The target is a zinc ribbon domain-containing protein from Methanosphaera sp., possibly just one domain of it. The binding site combines loop residues (M1, I3, C7–P10, Y12, D60) with helical ones (K14, Y15, M54, Y55, D57–R59, L70, I73).

Target sequence: MNICQSCSIPLYDKYKGTNKDASLSNEYCKYCYENGEFKEDRTLEEEIEHLIPMYIDDRDISEEEARVELRKILSPLKRWSKN

The binder is a nanobody that meets this site through CDR2 and CDR3.

Starting nanobody: QVQLVESGGGSVQAGGSLRLSCAASGNVRSIQLMGWFRQAPGKEREGVAALVPEVGEPYYADSVKGRFTVSLDNAKNTVYLQMNSLKPEDTALYYCAAAGLLMGTRFLDPSKYRYWGQGTQVTVSA

In silico complex, binder last:
């Protein structure tokens, strides 16, 4: 099963974003991607900081630990791994 | 905050069946992933089955596939593990777990789960 190449959620059909031609995206979720565009223009670091409150709430860990984990999860994803 | 209460453990002969229940309470709307884990003496805790409640799609460890079934009763916020054709190697302390965050697809990884029950013992005799 594919995961969102921006935020890593599993890409069940109900979570898929849309391409410019209105077809479902097989790479990005509806929370990140709509009509062929990312909904937020962020760097990887900005995305990590955005996710920290939700992540630490669910994992019962420190912010520093969350940054390390989120970088490991997100940095290999297609949106963030470009040179 | 979510609380999980397991029930249904016990002793059974090989080939028998048991059904485990896990009732969730508290902020149950925050739950995005539910799972069953087990730990046998001298072994690491391992994933058995998981379910994404919003989609209803089950996931199973290879060792239990075809014998165990995970299901959800949304009205009762209760997840079940039906265990059929039990073997002595299924003997373990079984835990219910839940998570509020759905990232990746390794749903049988215990590090993905925030909330845990106290466990219920399943013992399968030859």
């Amino acid at each position: 099963m594919n995961i969102c190449q921006s935020c890593s959620i599993p890409l069940y059909d109900k979570y898929k974003g849309t391409n410019k031609d209105a077809s479902l995206s097989n790479e990005y979720c509806k929370y990140c991607y709509e009509n062929g565009e990312f909904k937020e223009d962020r760097t990887l670091e900005e995305e990590i900081e955005h996710l920290i409150p939700m992540y630490i709430d669910d994992r019962d860990i420190s912010e520093e630990e969350a940054r390390v984990e989120l970088r490991k999860i997100l940095s290999p994803l297609k949106r963030w791994s470009k040179n | 905050q979510v609380q999980l209460v397991e029930s249904g453990g016990g002793s059974v002969q090989a080939g028998g069946s048991l059904r485990l229940s896990c009732a969730a309470s508290g902020n149950v709307r925050s739950i995005q992933l539910m799972g069953w884990f087990r730990q046998a003496p001298g072994k690491e805790r391992e994933g058995v089955a998981a379910l994404v409640p919003e989609v209803g799609e089950p996931y199973y460890a290879d060792s239990v596939k075809g014998r165990f079934t995970v299901s959800l009763d949304n009205a009762k916020n209760t997840v079940y593990l039906q265990m059929n054709s039990l073997k002595p190697e299924d003997t373990a302390l079984y835990y219910c777990a839940a998570a509020g965050l759905l990232m990746g697809t390794r749903f049988l990884d215990p590090s993905k789960y925030r909330y845990w029950g106290q466990g219920t013992q399943v013992t399968v005799s030859a």

Numbering is sequential along each chain rather than by an antibody scheme. All structures and binding outcomes here are computed, and none has been measured. Each variant makes substitutions in the current lead, initially the starting nanobody, and is compared with it.

Problem: What does L101→F + L102→F do in CDR3?

Solution: It gives a predicted loss. Binder L101 rests against target M54, Y55 and D58, and L102 against target P10. The rings may crowd these surfaces, but the variant cannot be placed reliably.

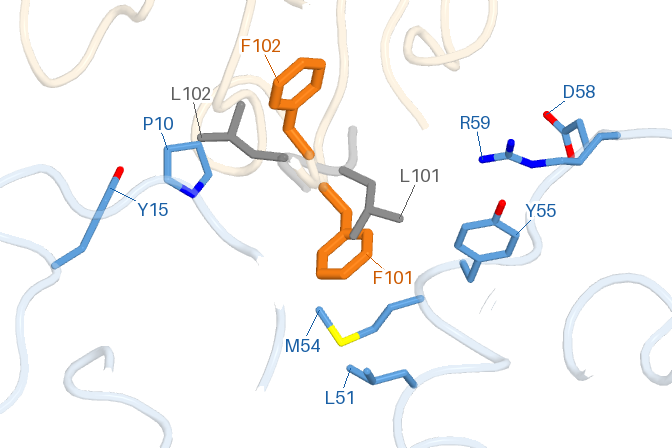
L101→F + L102→F near target P10, M54, Y55 and D58, with old side chains gray, new ones orange and target residues blue. These views use one predicted model apiece and draw its polar contacts as dashes; only those that persist from model to model count as bonds in the text.

Problem: How does L102→W + R114→N fare?

Solution: Predicted affinity decreases sharply, and the binding geometry is uncertain. The variant adds bulk beside target P10 and removes the long cation lying against target D58 and R59. Either could be responsible.

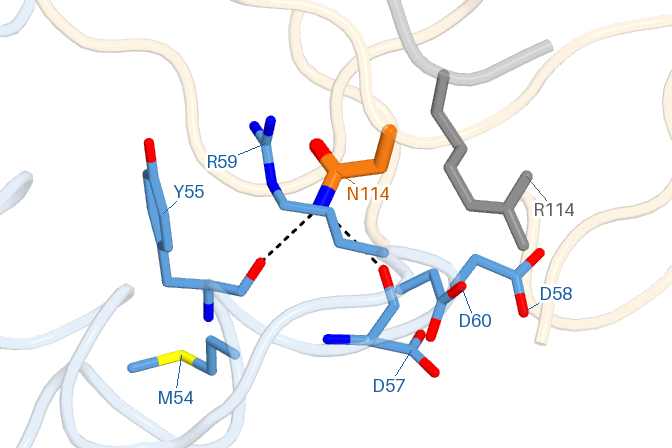
R114→N with target D58, R59 and D60.

Problem: What follows from G104→H alone?

Solution: A large predicted loss follows. Binder G104 makes a backbone-to-backbone hydrogen bond with target S8. Glycine's small size or flexibility may suit this close approach, though the variant's structure is too uncertain to confirm it.

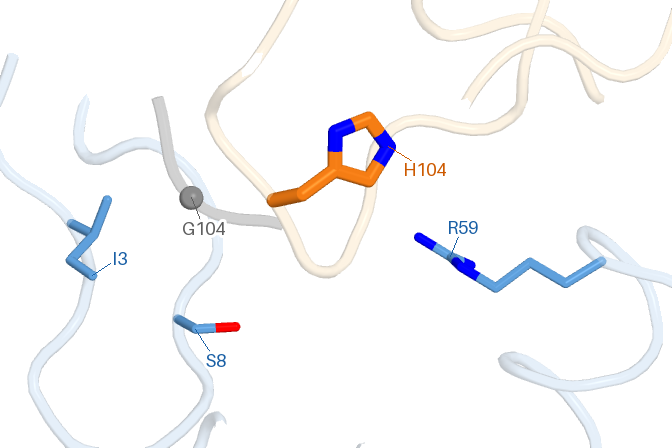
G104→H with target I3, S8 and R59.

Problem: And L102→I + G104→H?

Solution: This scores below the current lead, though less severely than histidine alone. Isoleucine keeps an aliphatic group available for target P10, but without a dependable model the milder loss is unexplained.

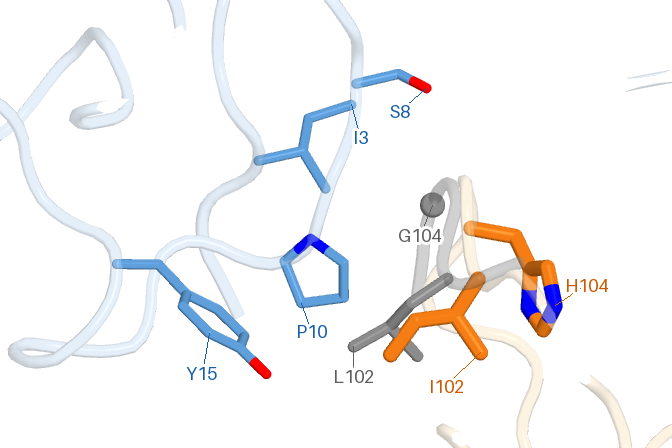
L102→I + G104→H with target S8 and P10.

Problem: What is the effect of E54→W + L101→K?

Solution: It is computed to be strongly unfavorable, with no trustworthy placement. Tryptophan removes the CDR2 carboxylate that hydrogen-bonds to target Y15, while lysine may bring charge to the greasy surface of target M54 and Y55.

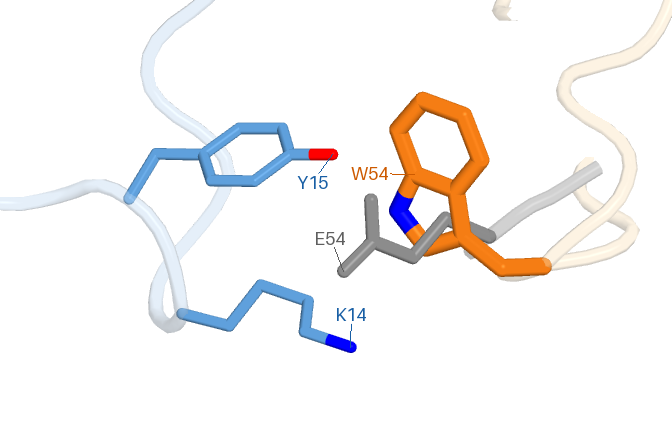
E54→W beside target K14 and Y15, overlaid on the earlier design's pose.

Problem: How does V55→S + Y59→P in CDR2 compare?

Solution: It scores far below the current lead, and its orientation is unresolved. Binder V55 touches target Y12 and K14, while Y59 touches target M1 and hydrogen-bonds to target Y12. Serine offers less nonpolar surface, and proline has no hydroxyl and may distort the backbone.

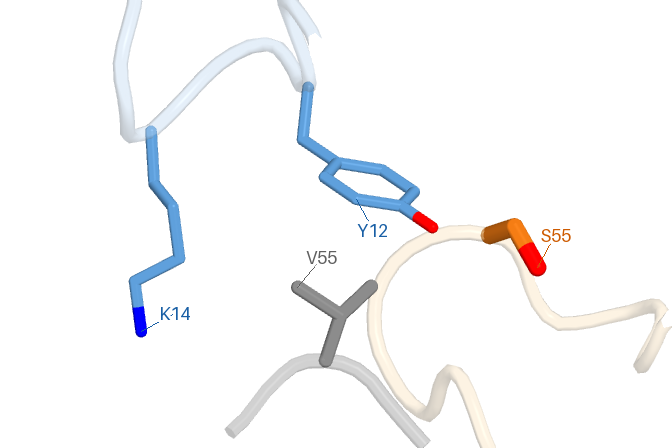
V55→S beside target Y12 and K14, overlaid on the earlier design's pose.

Problem: What about L102→W + K112→W?

Solution: Predicted affinity decreases. Binder K112 only grazes target D58 and R59, whereas L102 sits on target P10. Two indoles may be hard to accommodate, but no reliable structure shows where they go.

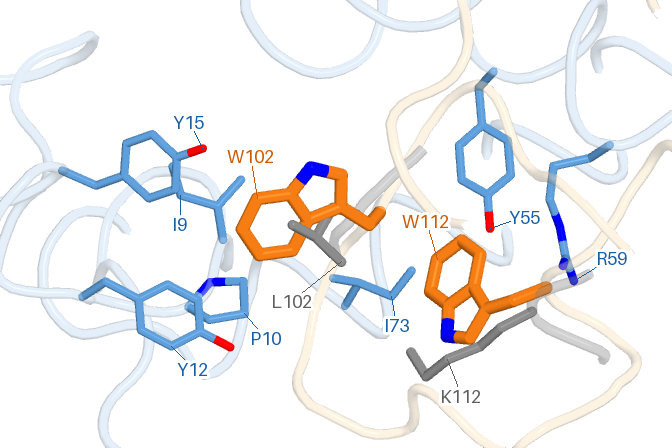
L102→W + K112→W with target P10, Y15 and R59.

Problem: What happens with E54→W + L102→F?

Solution: The predicted loss is large, and the complex is poorly defined. Losing the carboxylate's hydrogen bond to target Y15 and crowding target P10 are both plausible causes.

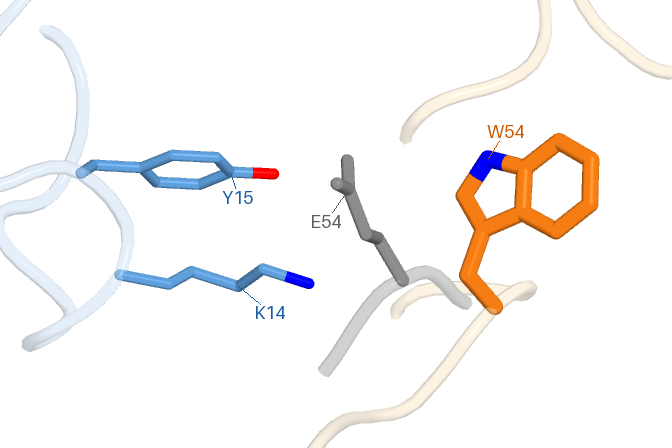
E54→W beside target K14 and Y15, overlaid on the earlier design's pose.

Problem: What does K112→N do by itself?

Solution: It gives a predicted gain and becomes the current lead. Where lysine made only glancing contact, asparagine hydrogen-bonds to target R59, although binder F107 loses touch with target M1. Removing a positive charge near an arginine probably helps too.

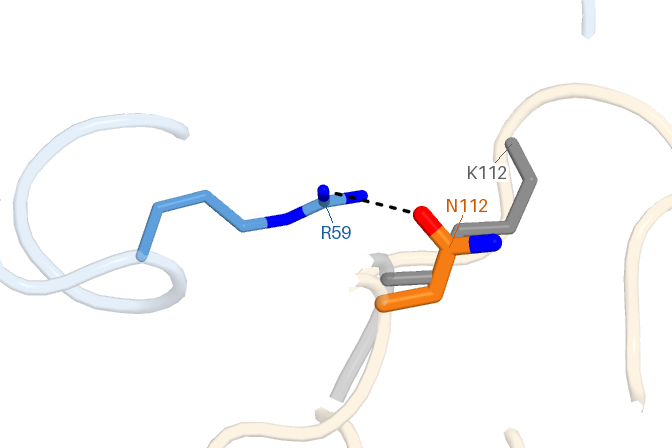
K112→N with target R59.

Problem: How does E54→D + G100→K fare?

Solution: Predicted affinity increases, and both substitutions are carried forward. Binder D54 keeps the hydrogen bonds to target Y15 and K14 and adds a salt bridge with K14. Binder K100 retains the backbone hydrogen bond to target D58, lies against that residue and forms a salt bridge with target D57. Both charges complement the target, so neither earns sole credit.

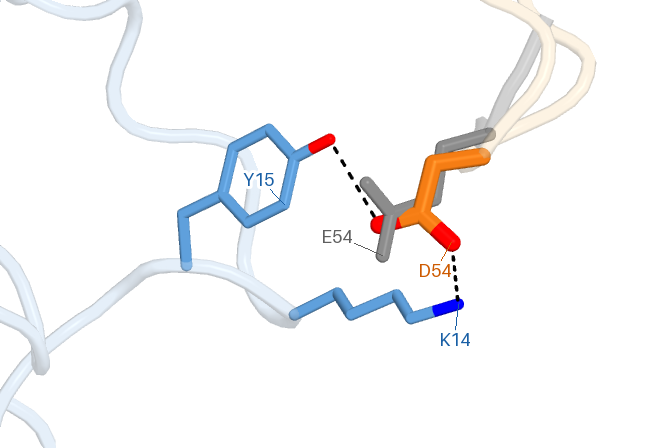
E54→D with target K14 and Y15.

Problem: What is the effect of P58→T + S111→K?

Solution: The pair is computed to be favorable and joins the current lead. Binder position 58, in CDR2, has no persistent target contact before or after, and 111, in CDR3, still only brushes target R59. The contacts do not explain the gain.

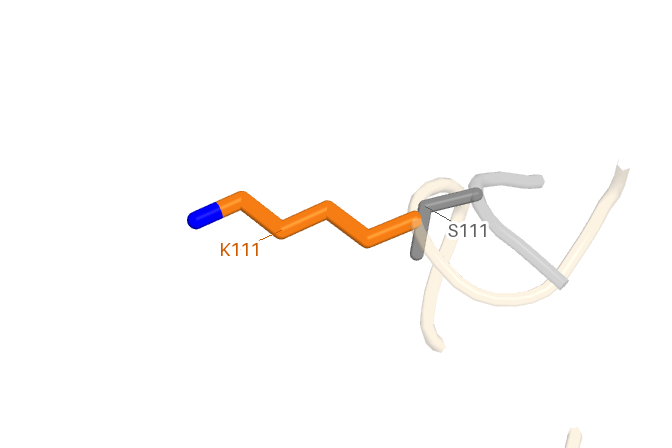
S111→K, with no target residue close enough to draw.

Problem: How does Y59→A + N112→D compare?

Solution: It scores below the current lead. Binder D112 forms a salt bridge with target R59, which N112 only skims in this lead, and L102 gains contact with target I9 and Y15. However, alanine abandons target M1 and Y12, binder T105 leaves M1, and G104 loses its bond to target S8. These losses seem to outweigh the new contacts.

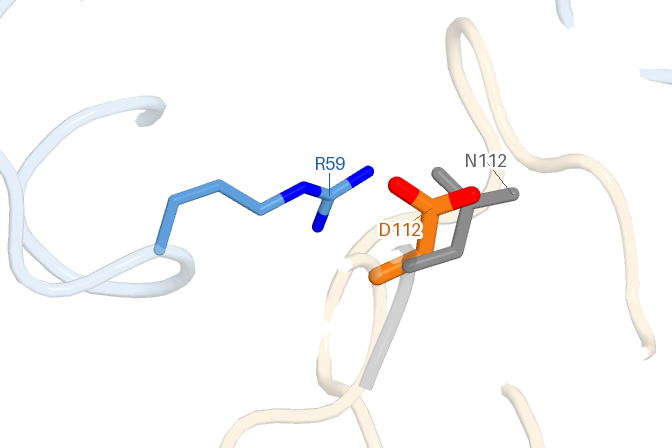
N112→D with target R59.

Problem: What does Q32→Y + K111→E do?

Solution: Predicted affinity is essentially unchanged, and the current lead stays. Binder position 32, in CDR1, remains at the fringe of target Y15, and 111 at the fringe of target R59. Binder R114 loses a salt bridge with target D60, at no evident net cost.

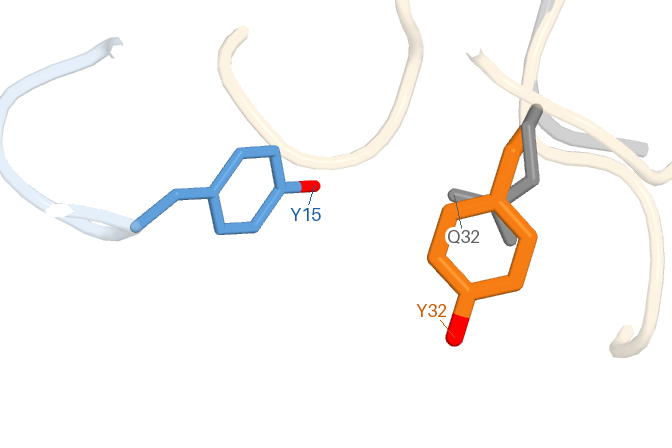
Q32→Y with target Y15.

Problem: What follows from E57→Y + L101→W?

Solution: Predicted affinity decreases steeply. Binder Y57 keeps contact with target Y12 and reaches target M1, but neighboring Y59 loses its M1 contact and Y12 hydrogen bond. Binder W101 gains a hydrogen bond to target D57 while giving up target Y55. The larger rings may disrupt existing packing.

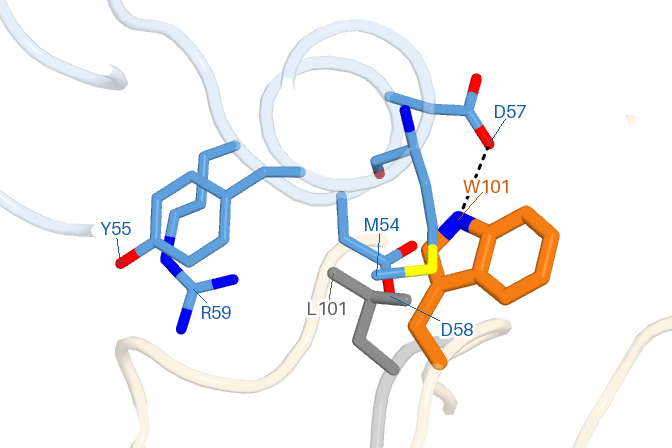
L101→W with target M54, Y55, D57 and D58.

Problem: What about D54→E + K100→G?

Solution: This double reversion gives a predicted loss. Glutamate also forms a salt bridge with target K14, but here lacks the hydrogen bond to target Y15. Glycine keeps the backbone bond to target D58 and loses the salt bridge to target D57. Binder R114's bridge to target D60 also disappears. The result supports D54 and K100 as a pair.

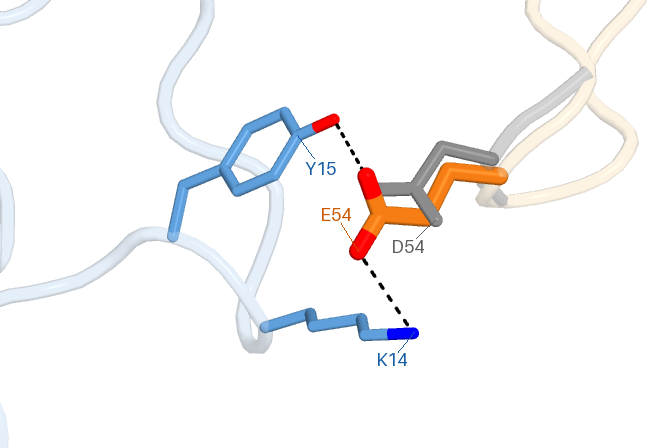
D54→E with target K14 and Y15.

Problem: How does Y59→W + L101→V fare?

Solution: It is computed to be strongly unfavorable. Binder W59 still touches target M1 and hydrogen-bonds to target Y12, but no longer lies against Y12. Valine holds target M54 and D58 yet appears too short to reach target Y55. Either packing loss could matter.

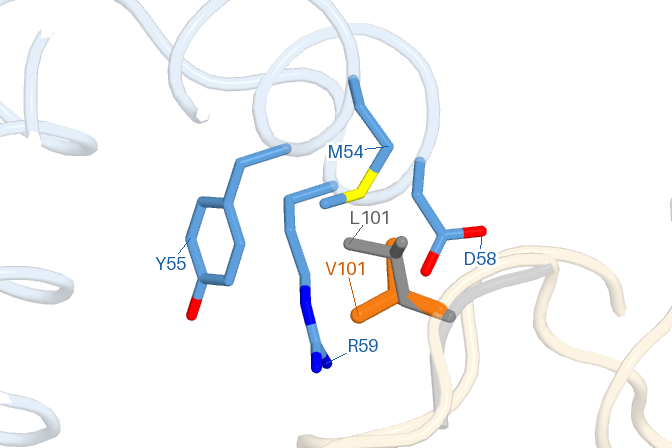
L101→V with target M54, Y55 and D58.

Problem: What is the effect of V52→T + L101→E?

Solution: It scores far below the current lead and has no well-defined binding mode. Threonine adds polarity where binder V52 meets target Y12. Glutamate could be repelled by target D58 and poorly suited to target M54 and Y55.

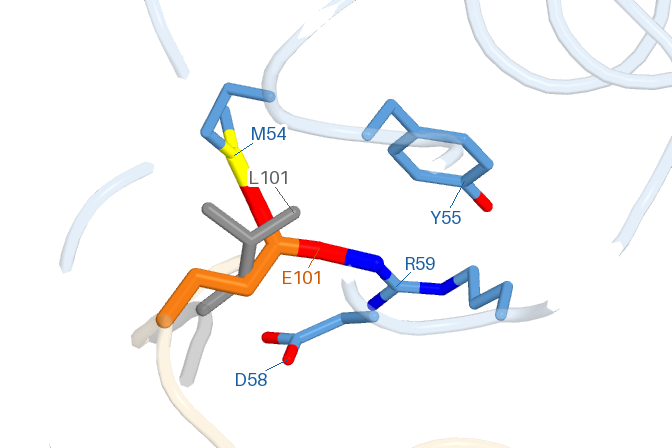
L101→E with target M54, Y55 and D58.

Problem: What happens with L101→P + G104→Y?

Solution: A large predicted loss results. Proline loses target Y55, barely reaches target M54 and D58, and has no backbone NH to donate to D58. Binder Y104 keeps the backbone bond to target S8 and adds contact there, so a side chain can fit. Binder V52 and T105 also lose contact with target Y12 and M1, respectively.

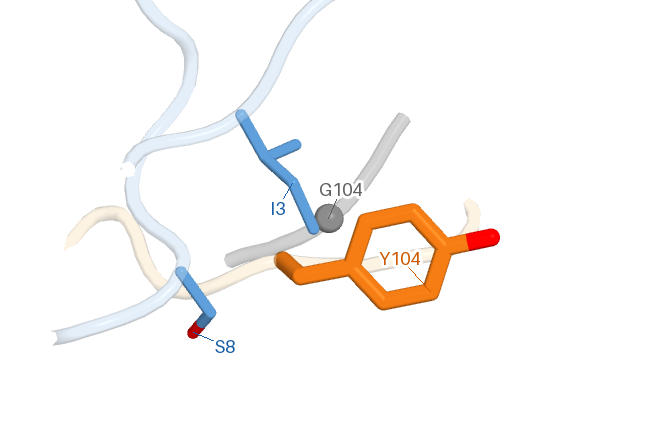
G104→Y with target I3 and S8.

The best design overall carries E54→D + P58→T + G100→K + S111→K + K112→N. Its predicted binding is far better than the starting nanobody's, and its modelled interface is moderately confident.

Final nanobody: QVQLVESGGGSVQAGGSLRLSCAASGNVRSIQLMGWFRQAPGKEREGVAALVPDVGETYYADSVKGRFTVSLDNAKNTVYLQMNSLKPEDTALYYCAAAKLLMGTRFLDPKNYRYWGQGTQVTVSA

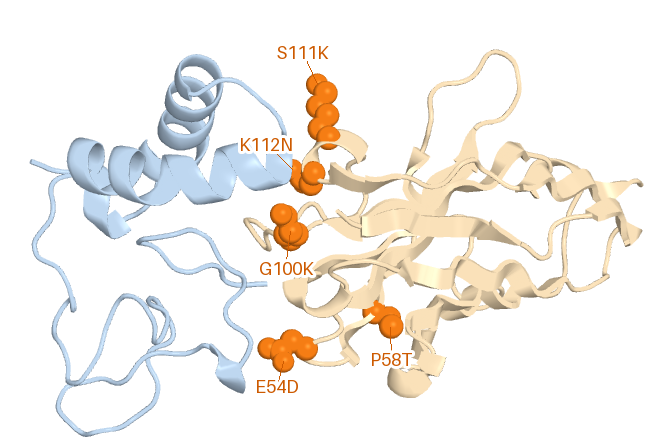
The final complex, with the target pale blue, the binder pale orange and side chains that differ from the start as orange spheres.

The predictions favor a binder that preserves its nonpolar contacts and matches the charges around them. In CDR3, they favor leucine at 101 against target M54, Y55 and D58, leucine at 102 against target P10, and glycine at 104 beside target S8. Every variant replacing either leucine scores lower, although none changes one alone. Binder M103, T105 and F107 contact target Y55, M1 and P10, respectively, but are never varied. In CDR2, binder V52, V55, E57 and Y59 gather around target Y12, with tyrosine supplying both a ring and a hydrogen bond.

Around these contacts, the predictions favor aspartate at 54 for target K14 and Y15 together with lysine at 100 for target D57 and D58. They also favor asparagine over lysine at 112 near target R59, and retain binder R114 beside target D58 and D60. Binder T58 and K111 help as a pair for no visible reason. The predictions disfavor aromatic bulk at 101 and 102, charged or shorter residues at 101, histidine at 104, and trading away the packing on target Y12 or Y55 for a new polar bond.